User: The target is the flagellar export chaperone FliS from Microbacteriaceae: MPTAAQTYRDNAILSASPSRLLTMLYDRLLLDLNTAKDALDAGDLAVADYRLTHAVDILSALAGSLRLDVWNAAESLLGLYIYVSNALIHCRVTRDVTLVIEAVALLEPLRQAWHQAADSLSAGTSWEVDAADDNSEVVAIA

The starting design is a 66-residue minibinder: MPKLSGHERLFRFAQAAVEVAEEVEENGLEDELSPEERESVRIGVRAYRQLMRTLDAFDRRRGRRR

Predicted complex (target, then binder):
């Protein structure tokens, strides 16, 4: 029977590469949103529209990658992605920068959390060369 | 193994960090983890709490708007 510590270590092995893609997408998403905010403030509607459209494309990719049947928070996260995507689409019509400000406020804490989880995962994988031997030690703990 | 999204992998990893932290606290097992593992668990717990706090706040706001 696996302990929580053993499960934690096993997940570290399986998670490294997809985790980097997620954090990279979030970094680009927030860059697009902050650039769009600055563009709206400056009246540069062409830049704002380009960045908002790209941000919506990233949100679509993020939403499409969710597995709703495998974890209970996924539905809440999907709802947030849909909400933000709709707000950005409306922002292109209304030019209401507060919709972008709200999107940043919702997404930045998530970006930070994903980076923290990925940092935690990277710390775990730095010692993965002997993962099989470490799993034997976990059995001894129990 | 089926391909899992980065969301699922990071969420499961952060959730596992919480479970490890609870087990360590309940059983006094801090010495069973290396310094790197303890730091990894601490960061993962912080990540999990921030994810859940953000999603819970958003859900409450959606409920109020209905």
């Amino acid at each position: 029977m696996p302990t929580a510590a053993q499960t934690y270590r096993d997940n570290a092995i399986l998670s490294a590469s997809p985790s980097r893609l997620l954090t990279m997408l979030y970094d680009r998403l927030l860059l697009d949103l902050n650039t769009a905010k600055d563009a709206l403030d400056a009246g540069d509607l062409a830049v704002a529209d380009y960045r908002l459209t790209h941000a919506v494309d990233i949100l679509s990719a993020l939403a499409g990658s969710l597995r709703l049947d495998v974890w209970n928070a996924a539905e809440s996260l999907l709802g947030l992605y849909i909400y933000v995507s709709n707000a950005l689409i409306h922002c292109r019509v209304t030019r209401d920068v507060t919709l972008v400000i709200e999107a940043v406020a919702l997404l930045e804490p998530l970006r930070q959390a994903w980076h923290q989880a990925a940092d935690s995962l990277s710390a775990g994988t730095s010692w993965e060369v002997d993962a099989a031997d470490d799993n034997s030690e976990v059995v001894a703990i129990a | 193994m089926p391909k899992l999204s980065g969301h699922e992998r990071l969420f499961r990893f952060a959730q596992a960090a919480v479970e490890v932290a609870e087990e360590v606290e309940e059983n006094g097992l801090e010495d069973e983890l290396s310094p790197e593992e303890r730091e990894s668990v601490r960061i993962g717990v912080r990540a999990y709490r921030q994810l859940m706090r953000t999603l819970d706040a958003f859900d409450r706001r959606r409920g109020r708007r209905r």

Where does it sit?

Reply: Its two helices lie across a largely helical site. Binder H7 nestles among target L22, L62, W71, Y81 and W114, while the second helix runs from target S120 toward Y83. Every structure and effect here is predicted, with no binding measurements behind it.

User: Binder E8 touches target V70 and W71, and F13 touches Y8 and L121, among others. Binder S40 and V41 hydrogen-bond to target Y8, and S40 also to S120. Does E8D/F13Y/S40G/V41I damage the interface?

Reply: Yes, predicted binding suffers, so the start remains the current lead. Positions 13, 40 and 41 all lose target Y8, and the shorter D8 loses W71. Glycine also removes a bonding hydroxyl and may loosen the helix.

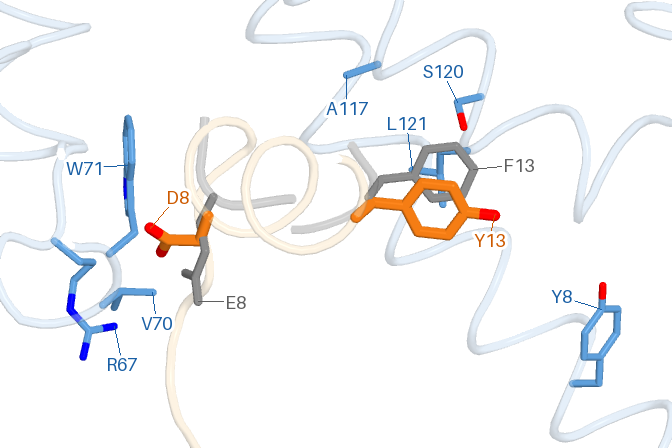
F13Y and E8D near target R67, V70, S120 and L121, with old side chains gray, new ones orange and target residues blue. Here and below, any dashes link polar atoms that lie close in one sampled model; some don't hold up in repeat predictions, and the text doesn't count them.

User: Binder L4 grazes target P18, R9 lies against S15 and P18, F13 touches L121, and E37 pairs with the target's own R9. In which direction does L4M/R9L/F13Y/E37K push binding?

Reply: Upward, as modelled, and this becomes the current lead. L9 packs against target L121, Y13 hydrogen-bonds to S120 and W127, and K37 rests on W127; M4 stays peripheral. Binder E8 also gains a salt bridge to target R67. Since F13Y appears in the previous candidate too, the combination probably matters.

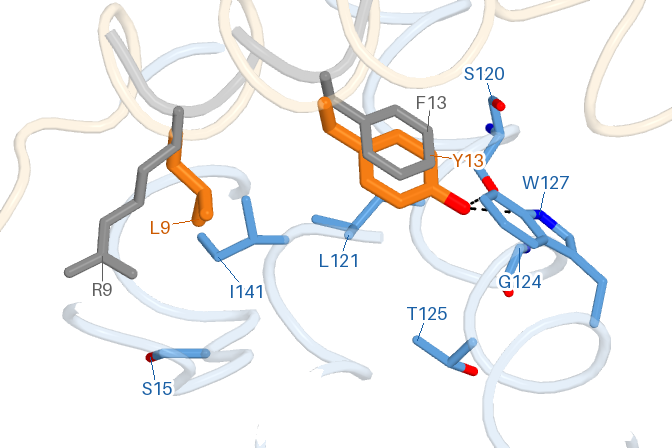
F13Y and R9L near target S120, L121 and W127.

User: Binder S5 brushes target P18 and S65, Y13 bonds to S120 and W127, Q50 touches P109 and A113, and L55 touches S76 and L77. Is S5E/Y13I/Q50Y/L55Y a weaker or stronger partner?

Reply: Much weaker, the prediction suggests. No reliable binding arrangement emerges, so the cause is uncertain. Isoleucine lacks the hydroxyl of Y13, and two new tyrosines may crowd the second helix's contact face.

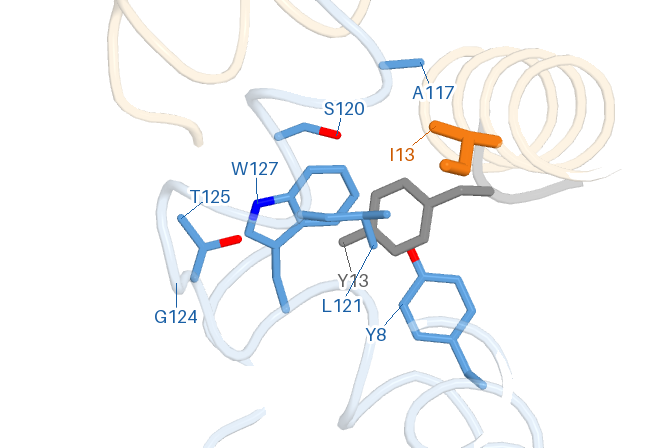
Y13I near target S120, L121 and W127.

User: Binder L10 fits against target S19, W114, A117 and A118, F11 against W71 and A73, and L55 against S76 and L77; A16 has no steady partner. Would L10F/F11A/A16I/L55Y harm the interface?

Reply: Yes, predicted binding suffers badly, and the binder's placement is uncertain. F10 may overfill its space while A11 leaves a gap. L55Y is again present, but never appears alone.

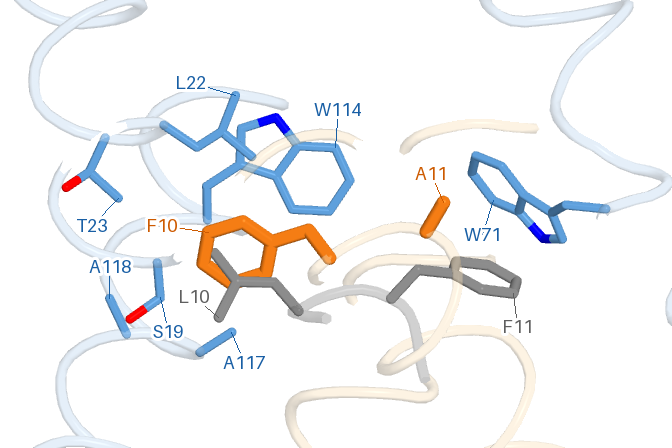
L10F and F11A near target W71, W114 and A117.

User: Binder A47 sits against target A113, Q116 and A117, while E23 makes no lasting contact. Which way does E23A/A47E move binding?

Reply: Sharply downward in the prediction, with no trustworthy docked structure. A47E is the likelier cause, since it puts a longer, charged side chain where a methyl group fits closely.

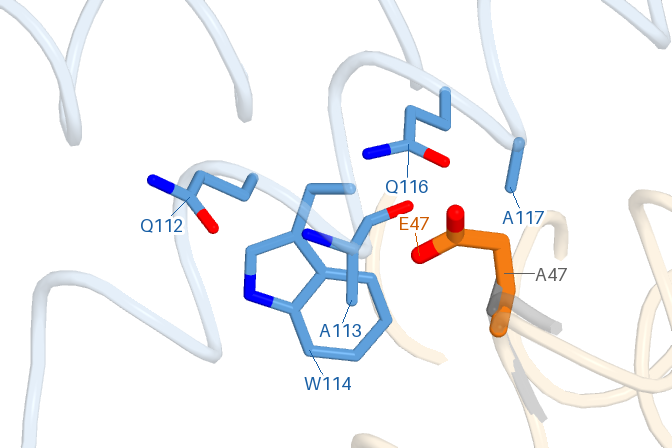
A47E near target A113, Q116 and A117.

User: Binder Y13 bonds to target S120 and W127, and F58 lies on G79, L80, Y83 and L106. Is Y13R/F58R weaker or stronger?

Reply: Weaker, by prediction, and the binder shifts. R13 bonds to the backbone of target A118 but loses W127, while R58 keeps only G79. The new backbone bonds apparently cannot make up for the lost aromatic packing.

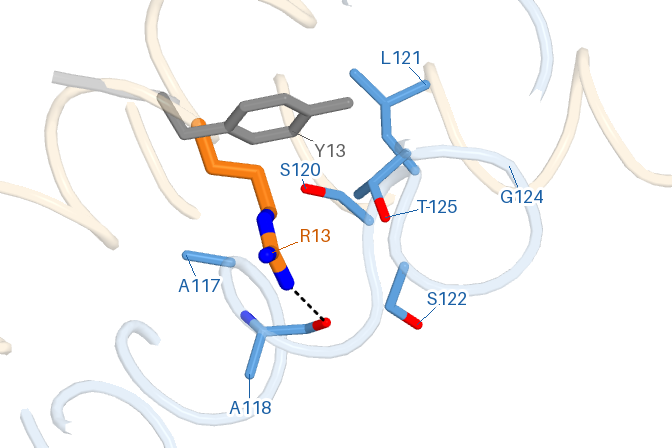
Y13R near target A117, A118 and S120.

User: Binder S40 hydrogen-bonds to target S120 and W127, I43 touches Q116 and S120, R62 skims Y83, and V41 has no steady contact. Does S40V/V41L/I43V/R62H damage the interface?

Reply: No, it is predicted to benefit binding and becomes the current lead. V40 keeps the backbone bond to target S120 and packs against S120 and W127. L41 reaches target I141, H62 settles on Y83, and V43 keeps the same partners. The added packing plausibly outweighs the lost serine bonds and a lost salt bridge from binder R61 to target E102.

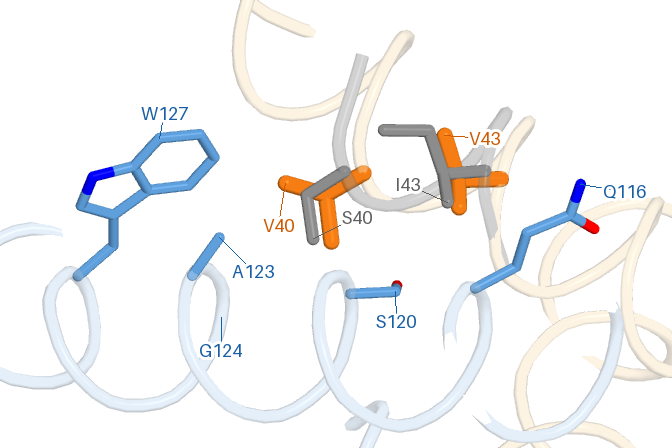
S40V and I43V near target Q116, S120 and W127.

User: Binder F11 touches target W71 and A73, and Q50 touches P109 and A113. In which direction does F11L/Q50M push binding?

Reply: Downward, as computed. M50 adds target Q112 and L11 trades A73 for W114, but binder H7 loses target W71. The phenylalanine ring may help organize the packing around that tryptophan.

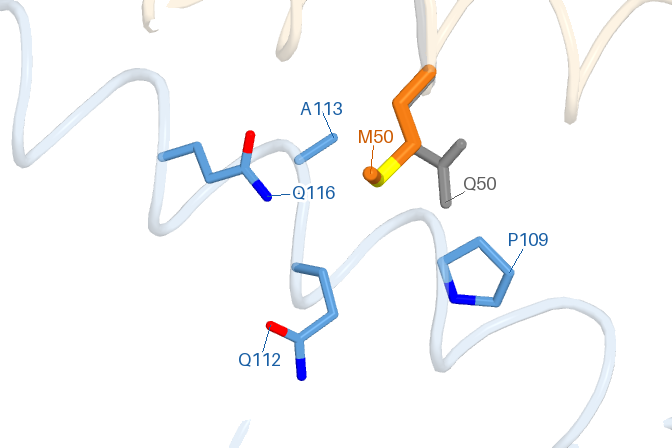
Q50M near target P109, Q112 and A113.

User: Binder L9 touches target L121, Y13 bonds to S120, K37 rests on W127, and H62 on Y83. Is L9R/Y13F/K37E/H62R a weaker or stronger partner?

Reply: Far weaker, it appears from the model. With these starting residues restored, F13 loses the hydrogen bonds to target S120, and R62 leaves Y83. R9 and E37 still touch target L121 and W127, though their charges may suit those surfaces less well.

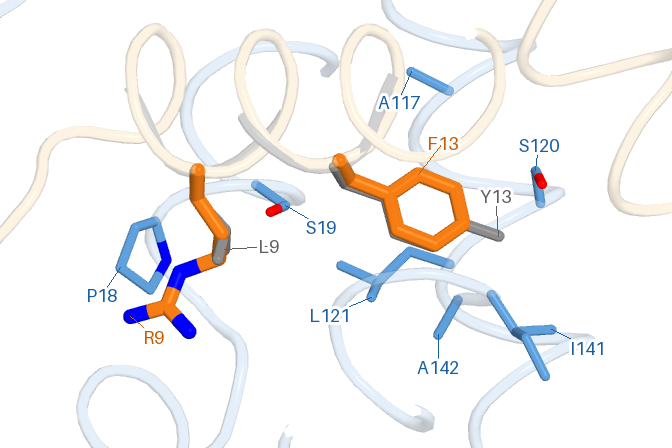
Y13F and L9R near target S120, L121 and I141.

User: Neither binder K3 nor V18 touches the target steadily. Would K3E/V18A hurt the interface?

Reply: No, predicted binding improves, making this the current lead. E3 only grazes target R67, and A18 has no steady contact. Charge attraction or alanine's preference for helices could contribute, but the contacts do not explain the gain.

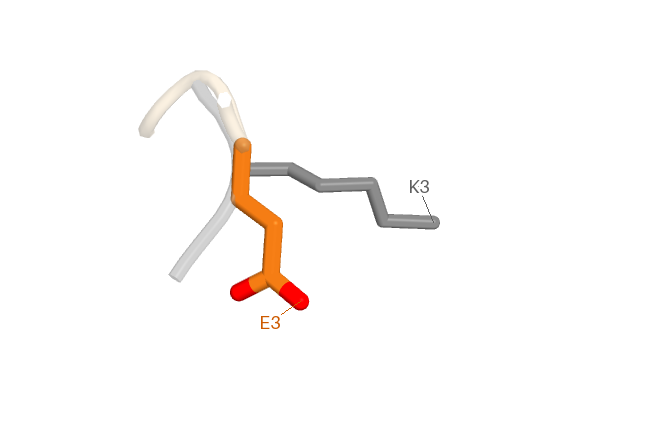
K3E, with no target residue close enough to draw.

User: Binder K37 lies on target W127, and Q50 on P109 and A113. Which way does K37Q/Q50R move binding?

Reply: Downward, by prediction. Q37 still touches target W127, and R50 even adds a hydrogen bond to Q112, though binder V20 loses target V139. Lysine's positive charge may suit the tryptophan ring better than a neutral amide does.

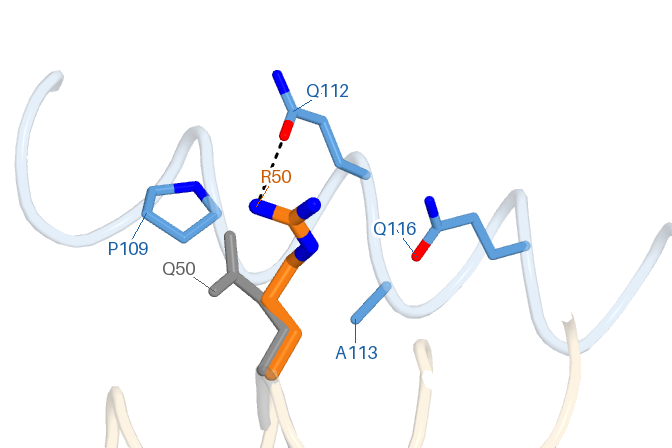
Q50R near target P109, Q112 and A113.

User: Binder E26 and V45 have no steady target partners. Is E26A/V45A weaker or stronger?

Reply: Apparently neither in the model, so the current lead stays. Neither alanine engages the target. Binder V20 and R46 lose target V139 and Q116, respectively, which suggests that those contacts are dispensable.

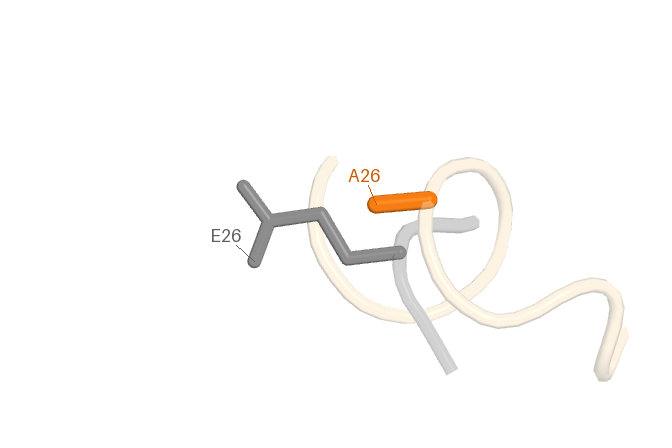
E26A, with no target residue near enough to show.

User: Binder R12 bonds to the backbone of target V70, F58 covers G79, L80, Y83 and L106, and E23 and R65 lack steady contacts. Does R12H/E23D/F58M/R65L damage the interface?

Reply: Yes, predicted binding suffers greatly. H12 loses the bond and merely brushes target W71, while M58 loses G79. Binder G44 also loses its backbone bond to target S120, although the R61 salt bridge returns. Arginine's reach and phenylalanine's broad face may both matter.

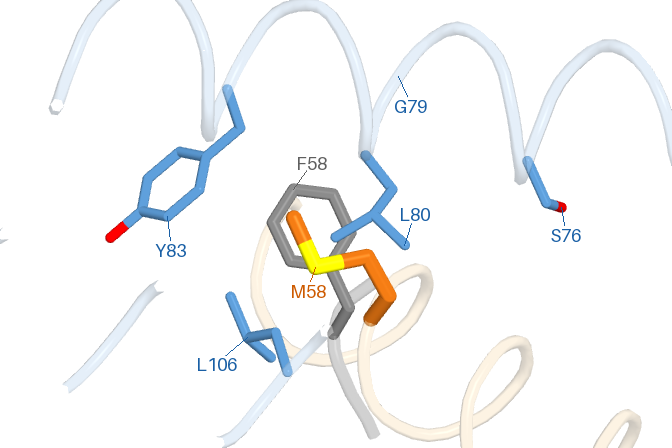
F58M near target G79, L80, Y83 and L106.

User: Binder Y13 and V40 bond to target S120, V40 also touches W127, V43 touches Q116 and S120, and L29 has no steady partner. In which direction does Y13L/L29M/V40T/V43P push binding?

Reply: Steeply downward, as modelled. L13, T40 and binder G44 all lack the earlier bonds to target S120, and proline may distort the second helix. New contacts, including T40 bonding to target W127 and M29 touching V138, seem not to compensate.

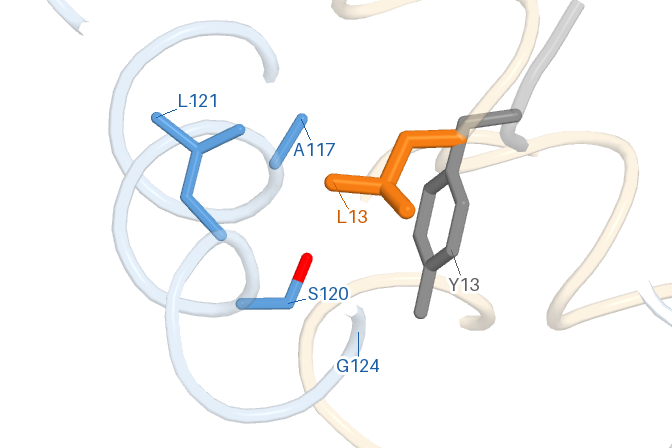
Y13L near target A117, S120 and L121.

User: Binder E36 and K37 both lie against target W127. Is E36Q/K37V a weaker or stronger partner?

Reply: Much weaker, according to the prediction. Q36 lets go of target W127, V37 keeps touching it, and the bond from binder G44 to target S120 disappears. Short, branched valine may suit both the helix and the ring less well than lysine.

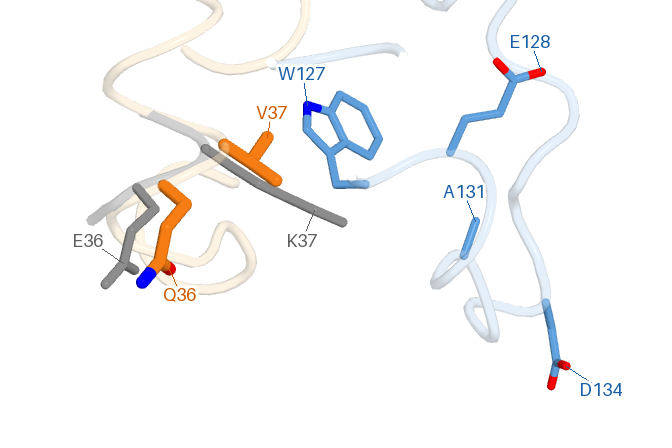
K37V and E36Q near target W127, A131 and D134.

User: Binder E36 touches target W127, R46 touches Q116, L51 touches A113 and W114, and L29 has no lasting contact. Would L29F/E36L/R46H/L51Q harm the interface?

Reply: Yes, predicted binding falls a long way, and no dependable complex emerges. L51Q is a plausible cause because it puts a polar amide against a nonpolar patch, but the other replacements may contribute.

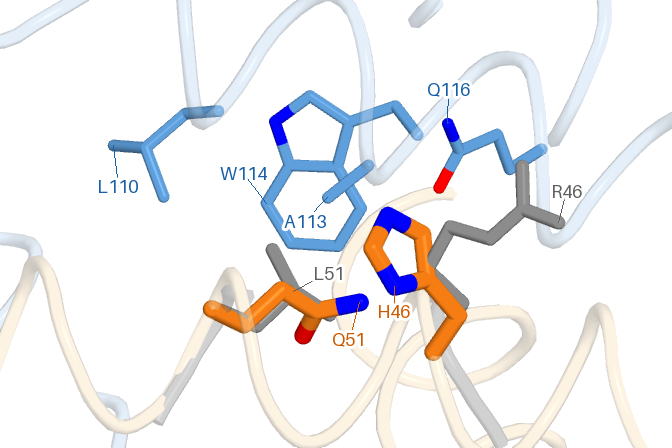
L51Q and R46H near target A113, W114 and Q116.

User: Binder K37 rests on target W127, and V40 on S120 and W127. Which way does K37E/V40S move binding?

Reply: Downward, as computed. S40 forms side-chain hydrogen bonds to target S120 and T125, but both positions lose W127, and binder G44 loses its S120 bond. Covering the tryptophan seems worth more than the extra polar contacts.

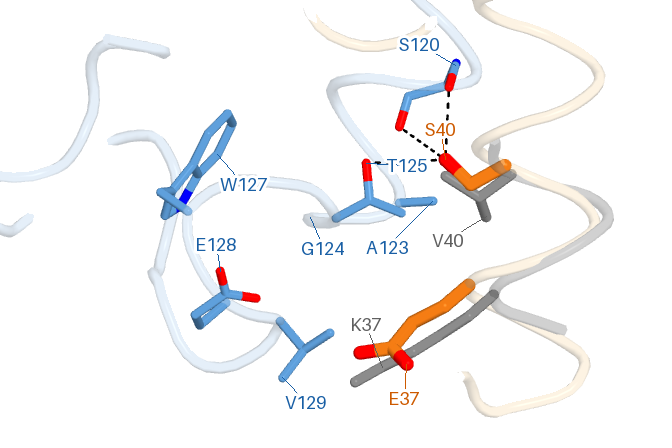
V40S and K37E near target S120, T125 and W127.

User: Which design is best overall, and what does this target want?

Reply: The best combines L4M/R9L/F13Y/E37K, S40V/V41L/I43V/R62H and K3E/V18A. It is predicted to bind far better than the start, with a confidently modelled interface. Its sequence is: MPEMSGHELLFRYAQAAAEVAEEVEENGLEDELSPEKREVLRVGVRAYRQLMRTLDAFDRRHGRRR

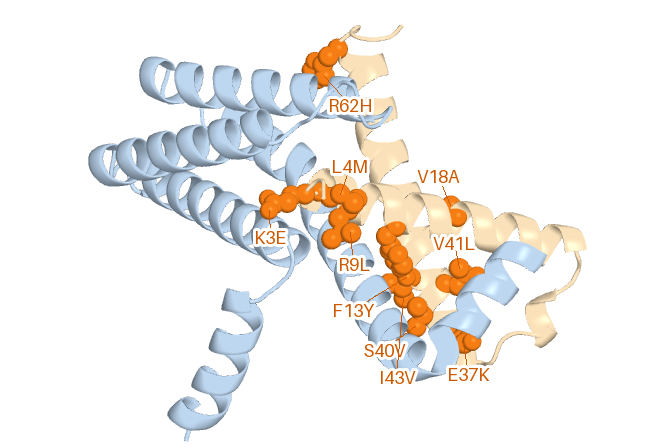
The final complex, with the target pale blue, the binder pale orange and side chains that differ from the start as orange spheres.

Since replacements come in groups, individual preferences are inferences. On the first helix, the predictions favor keeping H7, which is never varied, in its pocket, with leucines at 9 and 10 against target L121 and W114. They favor phenylalanine at 11 beside target W71, arginine at 12 reaching V70, and tyrosine at 13 bonding to S120.

On the second helix, they favor E36, K37 and V40 covering target W127, with the backbones of V40 and G44 bonding to target S120. Further along, they favor a small residue at 47, glutamine at 50, leucines at 51 and 55, and F58 and H62 against target Y83.

They disfavor charge or bulk in the close fit around binder 47, polar side chains at 51 or 58, proline in the second helix, and trading nonpolar packing for extra hydrogen bonds.